The binder covered a surface made mostly of β-strands on a PilZ domain-containing protein from Bradyrhizobium, where small nonpolar side chains lay among aromatic rings and a few charged groups. All structures and binding effects described here came from computation rather than measurement.

Target sequence: MEQKGSHSTRIPKSGSISFGHSKADCLIRSISAYGAALDIVGDGKIPDDFALTVIPDGDLRRCAVVWRKDKRIAVAFY

Starting minibinder, 81 residues: HDEIEEIVEKFVQIAKFVAKEIDPEEIKEVAKRIAKIFFKILARHSGGKHTGPDDEEVVKKIAKKIYQKIIELAKEEKQKK

From the binder's first helix, Lys10 lay against target Tyr34, while Phe11, Ile14 and Phe17 covered target Gly35, Ala37 and Ala76. Binder Val18, Glu21, Ile22 and Val30 surrounded target Trp67. From the second helix, Arg33, Ile34 and Ile37 met target Val66, and Ile41 and Arg44 reached target Tyr78. Each trial mutated the best binder so far, the parent, and was judged against it.

The first trial, Lys10Val + Glu26Ile, gave a large predicted loss. Lys10 had rested on target Tyr34, and Glu26, in the second helix, had only grazed target Trp67. Both mutations replaced flexible, charged side chains with branched hydrocarbons. The variant could not be placed reliably on the target, leaving no new contacts to interpret.

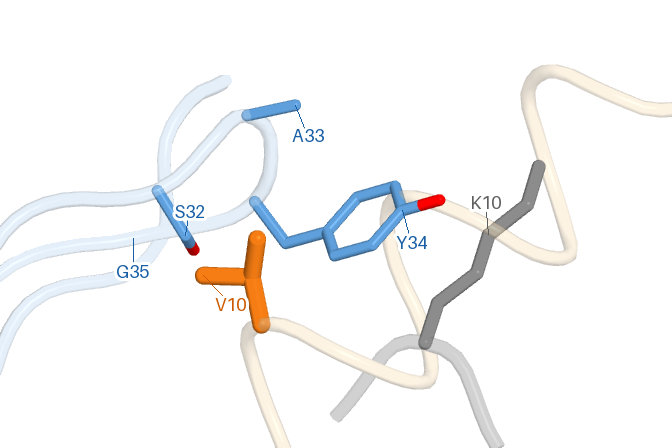
Lys10Val near target Ser32, Ala33, Tyr34 and Gly35, with the variant laid onto the parent's pose (old side chain gray, new one orange, target residues blue). In every panel, a dashed line is a polar contact in that particular model; the text follows the consensus of the predictions, so the two can differ.

Phe17Met + Ile37Val was predicted to be beneficial and became the parent. Phe17 had touched only Ala37 of the target, whereas Met17 also reached Ser30, Ile31, Gly35 and Ala36. A flexible thioether probably followed this shallow surface better than a rigid ring. Val37 kept target Ala76 and exchanged Ala64 and Val66 for Tyr78, while binder Glu26 gained a salt bridge to target Lys69. Either mutation could have supplied the gain.

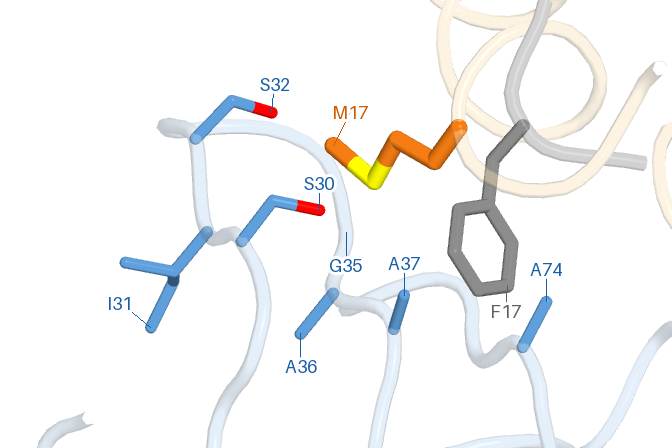
Phe17Met beside target Ser30, Ile31, Gly35, Ala36 and Ala37.

With Ile22Leu + Leu42Gln + Arg44Glu, predicted affinity was lower. Loop residue 22 stayed on target Trp67, and residue 42 had no lasting target contact in either form. Glu44 turned a like-charge encounter with target Arg62 into a salt bridge, normally a favorable exchange. Altered packing elsewhere, including the separation of binder Val18 from target Ala74, may have outweighed it.

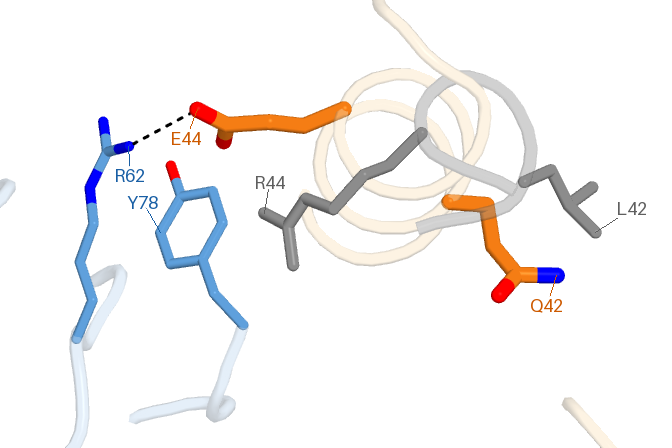
Arg44Glu and Leu42Gln, with target Arg62 and Tyr78.

Gly47Ala + Ile70Leu made predicted binding much weaker. Neither position, one in a loop and one in the third helix, engaged the target before or after. Nevertheless, binder Ile14 lost target Tyr34 and Ala76, and binder Met17 lost target Ala36. A disturbance of the binder's own fold was plausible, though the contacts did not establish a cause.

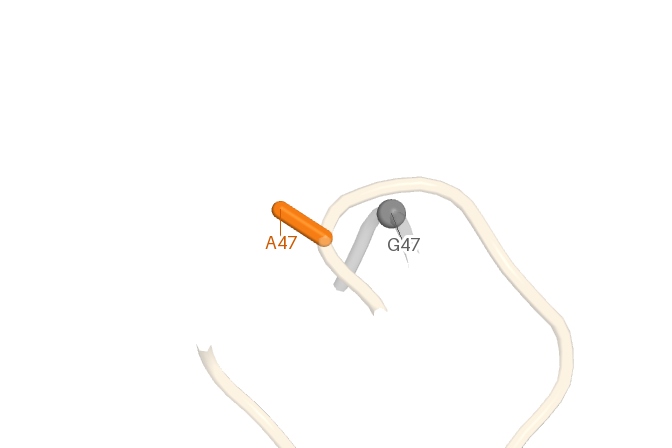
Gly47Ala, with no target residue near enough to be drawn.

The fifth trial, Glu9Arg + Lys10Gln, brought a predicted loss. Residue 9, in the first helix, remained outside the interface, and Gln10 lay on target Tyr34 as lysine had. These sites offered little explanation, although binder Ile14, Met17 and Val18 each shed a contact, suggesting a shift of the helix.

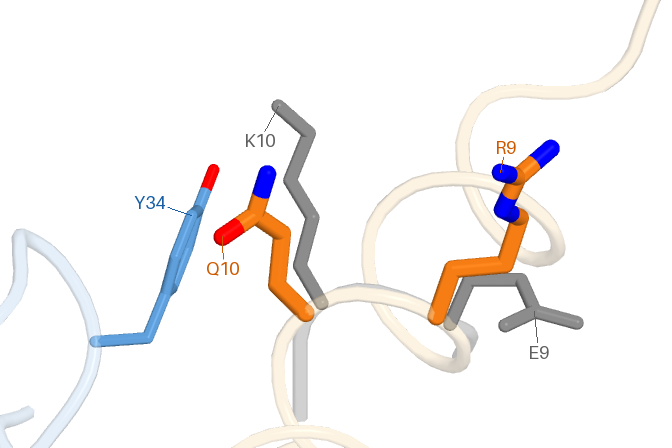
Lys10Gln and Glu9Arg, with target Tyr34.

Met17Asn + Glu26Arg was predicted to be strongly deleterious, and no dependable binding arrangement emerged. Short, polar asparagine was probably a poor substitute for methionine across the patch around target Gly35. Arginine, meanwhile, put a positive charge where the parent's Glu26 had paired with target Lys69 and hydrogen-bonded to target Trp67.

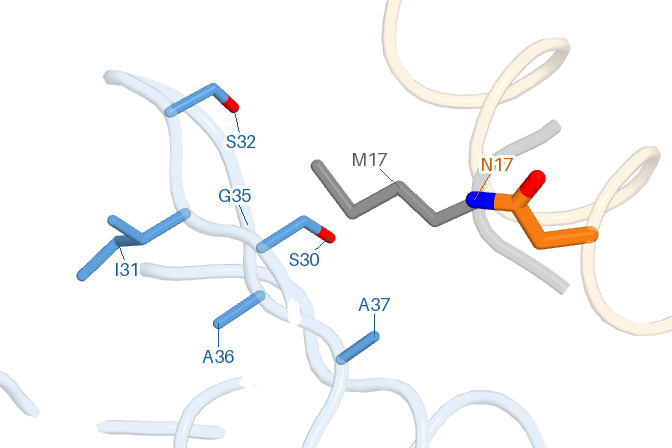
Met17Asn, with target Ser30 to Ser32 and Gly35 to Ala37.

Predicted affinity was also far lower for Glu21Arg + Glu26Leu, whose position on the target was uncertain. Glu21 had lain against target Trp67, formed a salt bridge with target Arg72 and made a backbone hydrogen bond to target Lys69. Reversing its charge while removing that of Glu26 presumably left this basic edge short of acidic partners.

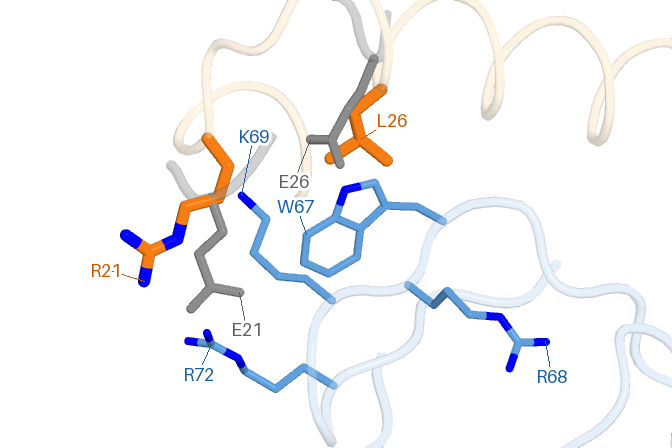
Glu21Arg and Glu26Leu laid onto the parent's pose, near target Trp67, Arg68, Lys69 and Arg72.

A large predicted loss followed Lys10Ser + Glu21Leu + Val37Ile. Ser10 still touched target Tyr34, and Ile37 moved from target Ala76 and Tyr78 to Ala64 and Val66. Leu21 kept target Trp67 but lost the polar links to target Lys69 and Arg72. This suggested that hydrophobic contact was insufficient at position 21, although the three effects could not be separated.

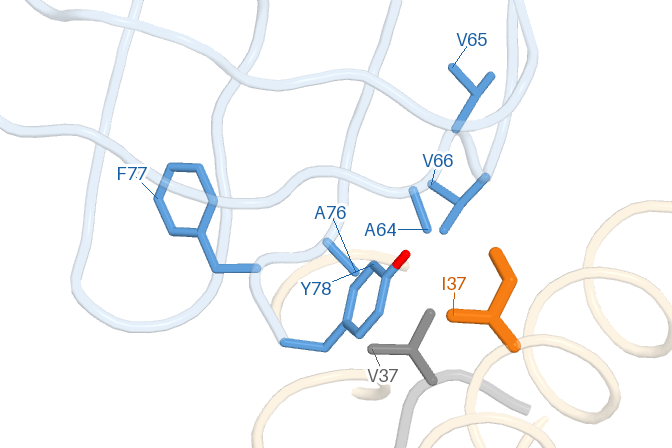
Val37Ile among target Ala64, Val66, Ala76 and Tyr78.

For Lys10Phe + Arg33Asn, predicted binding was far weaker. Phe10 retained target Tyr34 and added Ala76. Arg33 had formed a salt bridge with target Asp48 and a hydrogen bond to the backbone of target Val65. Asn33 lost both, though it still touched target Val66 and now bonded to its backbone. The short, neutral amide apparently could not replace arginine's reach and charge.

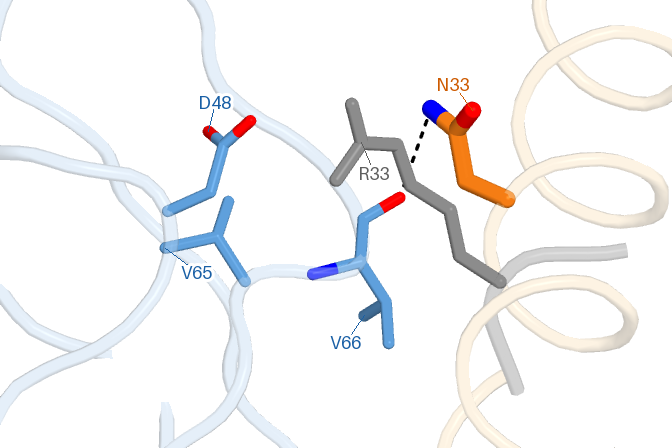
Arg33Asn, with target Asp48, Val65 and Val66.

The tenth trial, Val30Asn + Arg33Lys, was predicted to be highly deleterious. Asn30 stayed on target Trp67, setting a polar amide against the ring. Lys33 preserved the positive charge but held none of arginine's contacts, hinting that the guanidinium group's shape and multiple hydrogen-bond donors mattered. Binder Glu21 also lost its contacts with target Trp67 and Lys69.

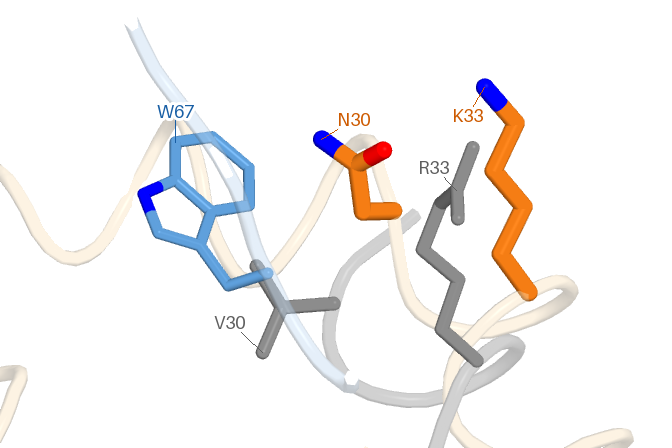
Arg33Lys and Val30Asn with target Trp67, the parent laid onto the variant's pose.

Glu26Asp + Ile34Val lowered predicted affinity. Each side chain became one carbon smaller. Val34 still met target Val66, but Asp26 merely brushed target Trp67, losing the hydrogen bond to it and the salt bridge to target Lys69. The acid at this position seemed to need glutamate's length.

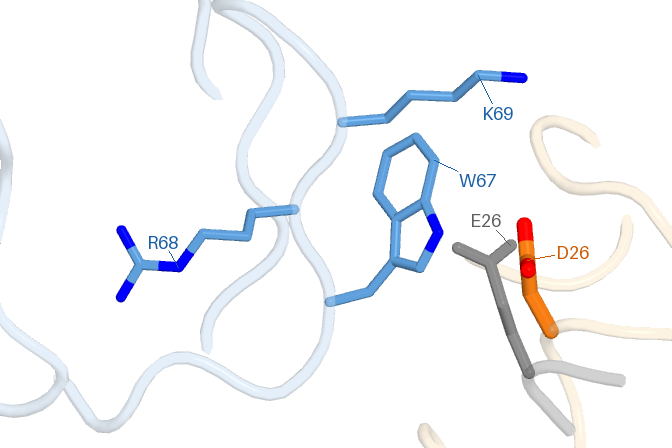
Glu26Asp beside target Trp67, Arg68 and Lys69.

Lys10Gln + Val30Met + Ile34Leu produced a predicted gain, and all three mutations were carried forward. Gln10 and Leu34 kept their respective target partners, Tyr34 and Val66. Met30 spanned target Val66 and Trp67, where valine had reached only the tryptophan. This wider nonpolar contact may have helped, as may the greater helix propensity of methionine and leucine relative to β-branched residues.

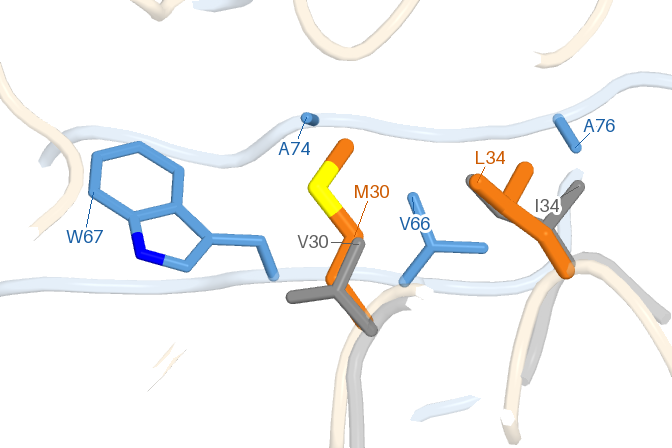
Val30Met and Ile34Leu, with target Val66, Trp67, Ala74 and Ala76.

On this new parent, Glu9Arg + Lys40Arg was predicted to be neutral and was not retained. Residue 9 again made no stable target contact. In the second helix, Arg40 lay on target Tyr78 as lysine had and added a hydrogen bond to it. Such bonds often contribute little when they must compete with water.

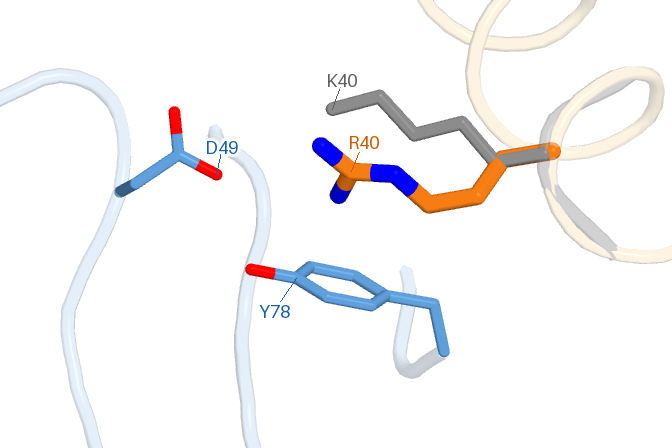
Lys40Arg near target Asp49 and Tyr78.

Predicted binding was weaker with Gln10Met + Arg33Glu. Met10 remained on target Tyr34 and Glu33 on target Val66, but the salt bridge to target Asp48 and the backbone bond to target Val65 disappeared. Substituting an acid for the aspartate's positive partner was the likelier cause.

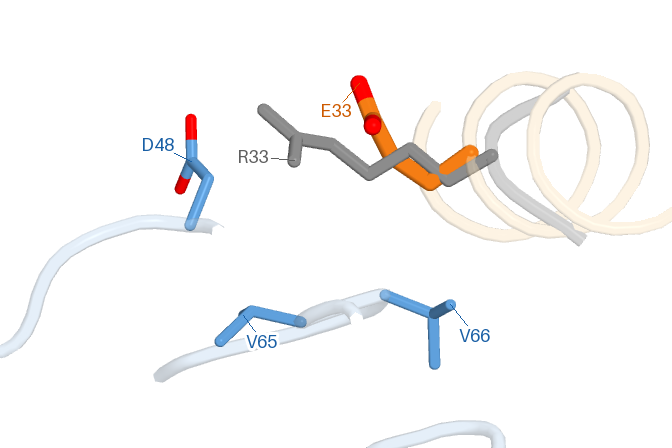
Arg33Glu, with target Asp48, Val65 and Val66.

Glu9Arg + Arg44Glu left predicted affinity essentially unchanged, so the parent stood. Arg9 found no target partner, while Glu44 again replaced the like-charge pairing with target Arg62 by a salt bridge. Charge matching there appeared to be worth little, unless Arg9 offset it.

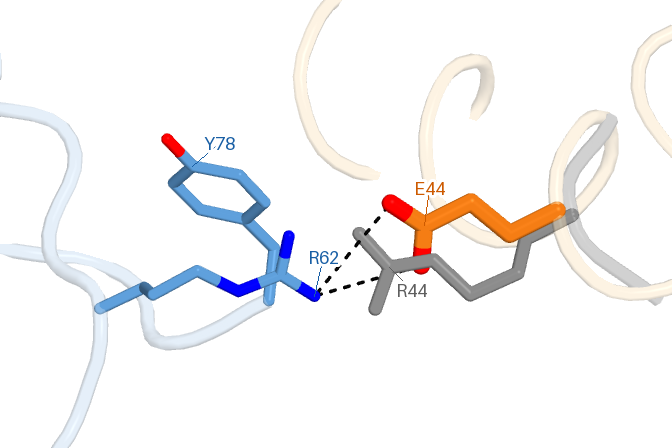
Arg44Glu beside target Arg62 and Tyr78.

With Asp2Pro + Ile22Leu, predicted affinity was higher, and the variant became the parent. Residue 2 stayed clear of the target, and Leu22 lay on target Trp67 like the isoleucine before it, so the contacts did not explain the gain. Proline may have suited the start of the first helix, or leucine may have fitted the ring better, a benefit that the third trial's other mutations could have masked.

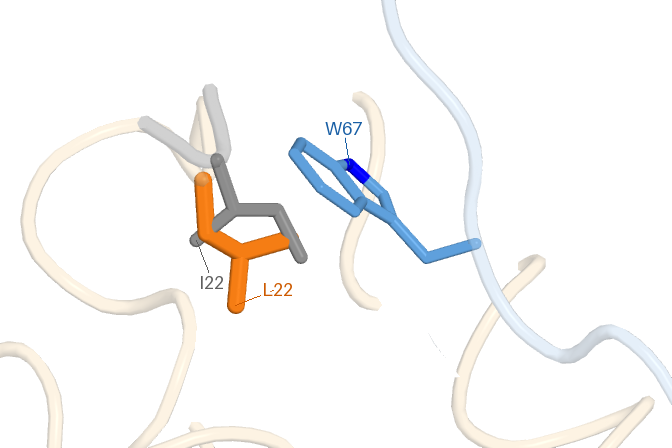
Ile22Leu against target Trp67.

Glu9Arg + Lys28Arg + Ile41Met was predicted to be deleterious. Positions 9 and 28 remained without lasting target contacts, and Met41 took over isoleucine's contact with target Tyr78. Binder Asp23 lost a salt bridge to target Lys69, which may have contributed but could not be traced to one mutation.

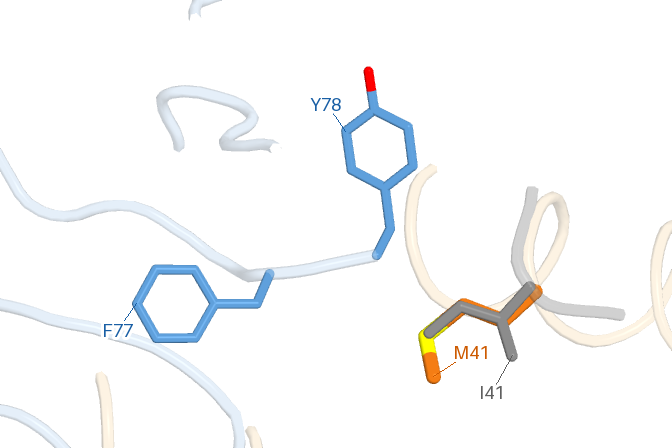
Ile41Met, with target Phe77 and Tyr78.

The best design was therefore that of the sixteenth trial, carrying Asp2Pro + Lys10Gln + Phe17Met + Ile22Leu + Val30Met + Ile34Leu + Ile37Val. Its predicted binding was far stronger than that of the starting design, and its interface was modelled with confidence.

Final sequence: HPEIEEIVEQFVQIAKMVAKELDPEEIKEMAKRLAKVFFKILARHSGGKHTGPDDEEVVKKIAKKIYQKIIELAKEEKQKK

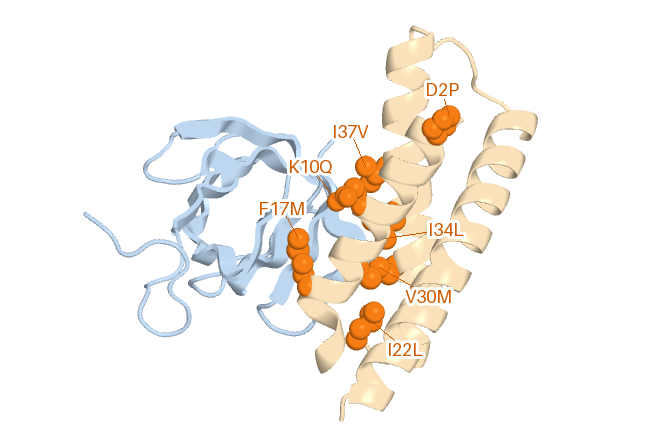
The whole final complex, with the target pale blue, the binder pale orange and side chains that differ from the start as orange spheres.

The predictions favored a binder that covered the target's strands with aliphatic side chains and methionine. Binder Met17 lay across the patch from target Ser30 to Ala37, Met30 and Leu34 covered target Val66, and Val18, Leu22 and Met30 enclosed target Trp67. Binder Ile14, Val37 and Ile41 extended this surface over target Ala76 and Tyr78, while Gln10 and Phe11 met target Tyr34. Around it, the predictions favored long, charged side chains: Glu21 for target Arg72, Glu26 for target Lys69 and Trp67, and Arg33 for target Asp48 and the Val65 backbone.

Every variant that replaced one of those three charged residues had lower predicted affinity, even when the charge was conserved. Also disfavored were asparagine at binder position 17 or 30 and the paired mutation of Gly47 and Ile70 outside the interface, while added polar bonds from positions 40 and 44 brought no predicted gain. Because mutations always came in groups, these preferences were firmer for combinations than for any single residue.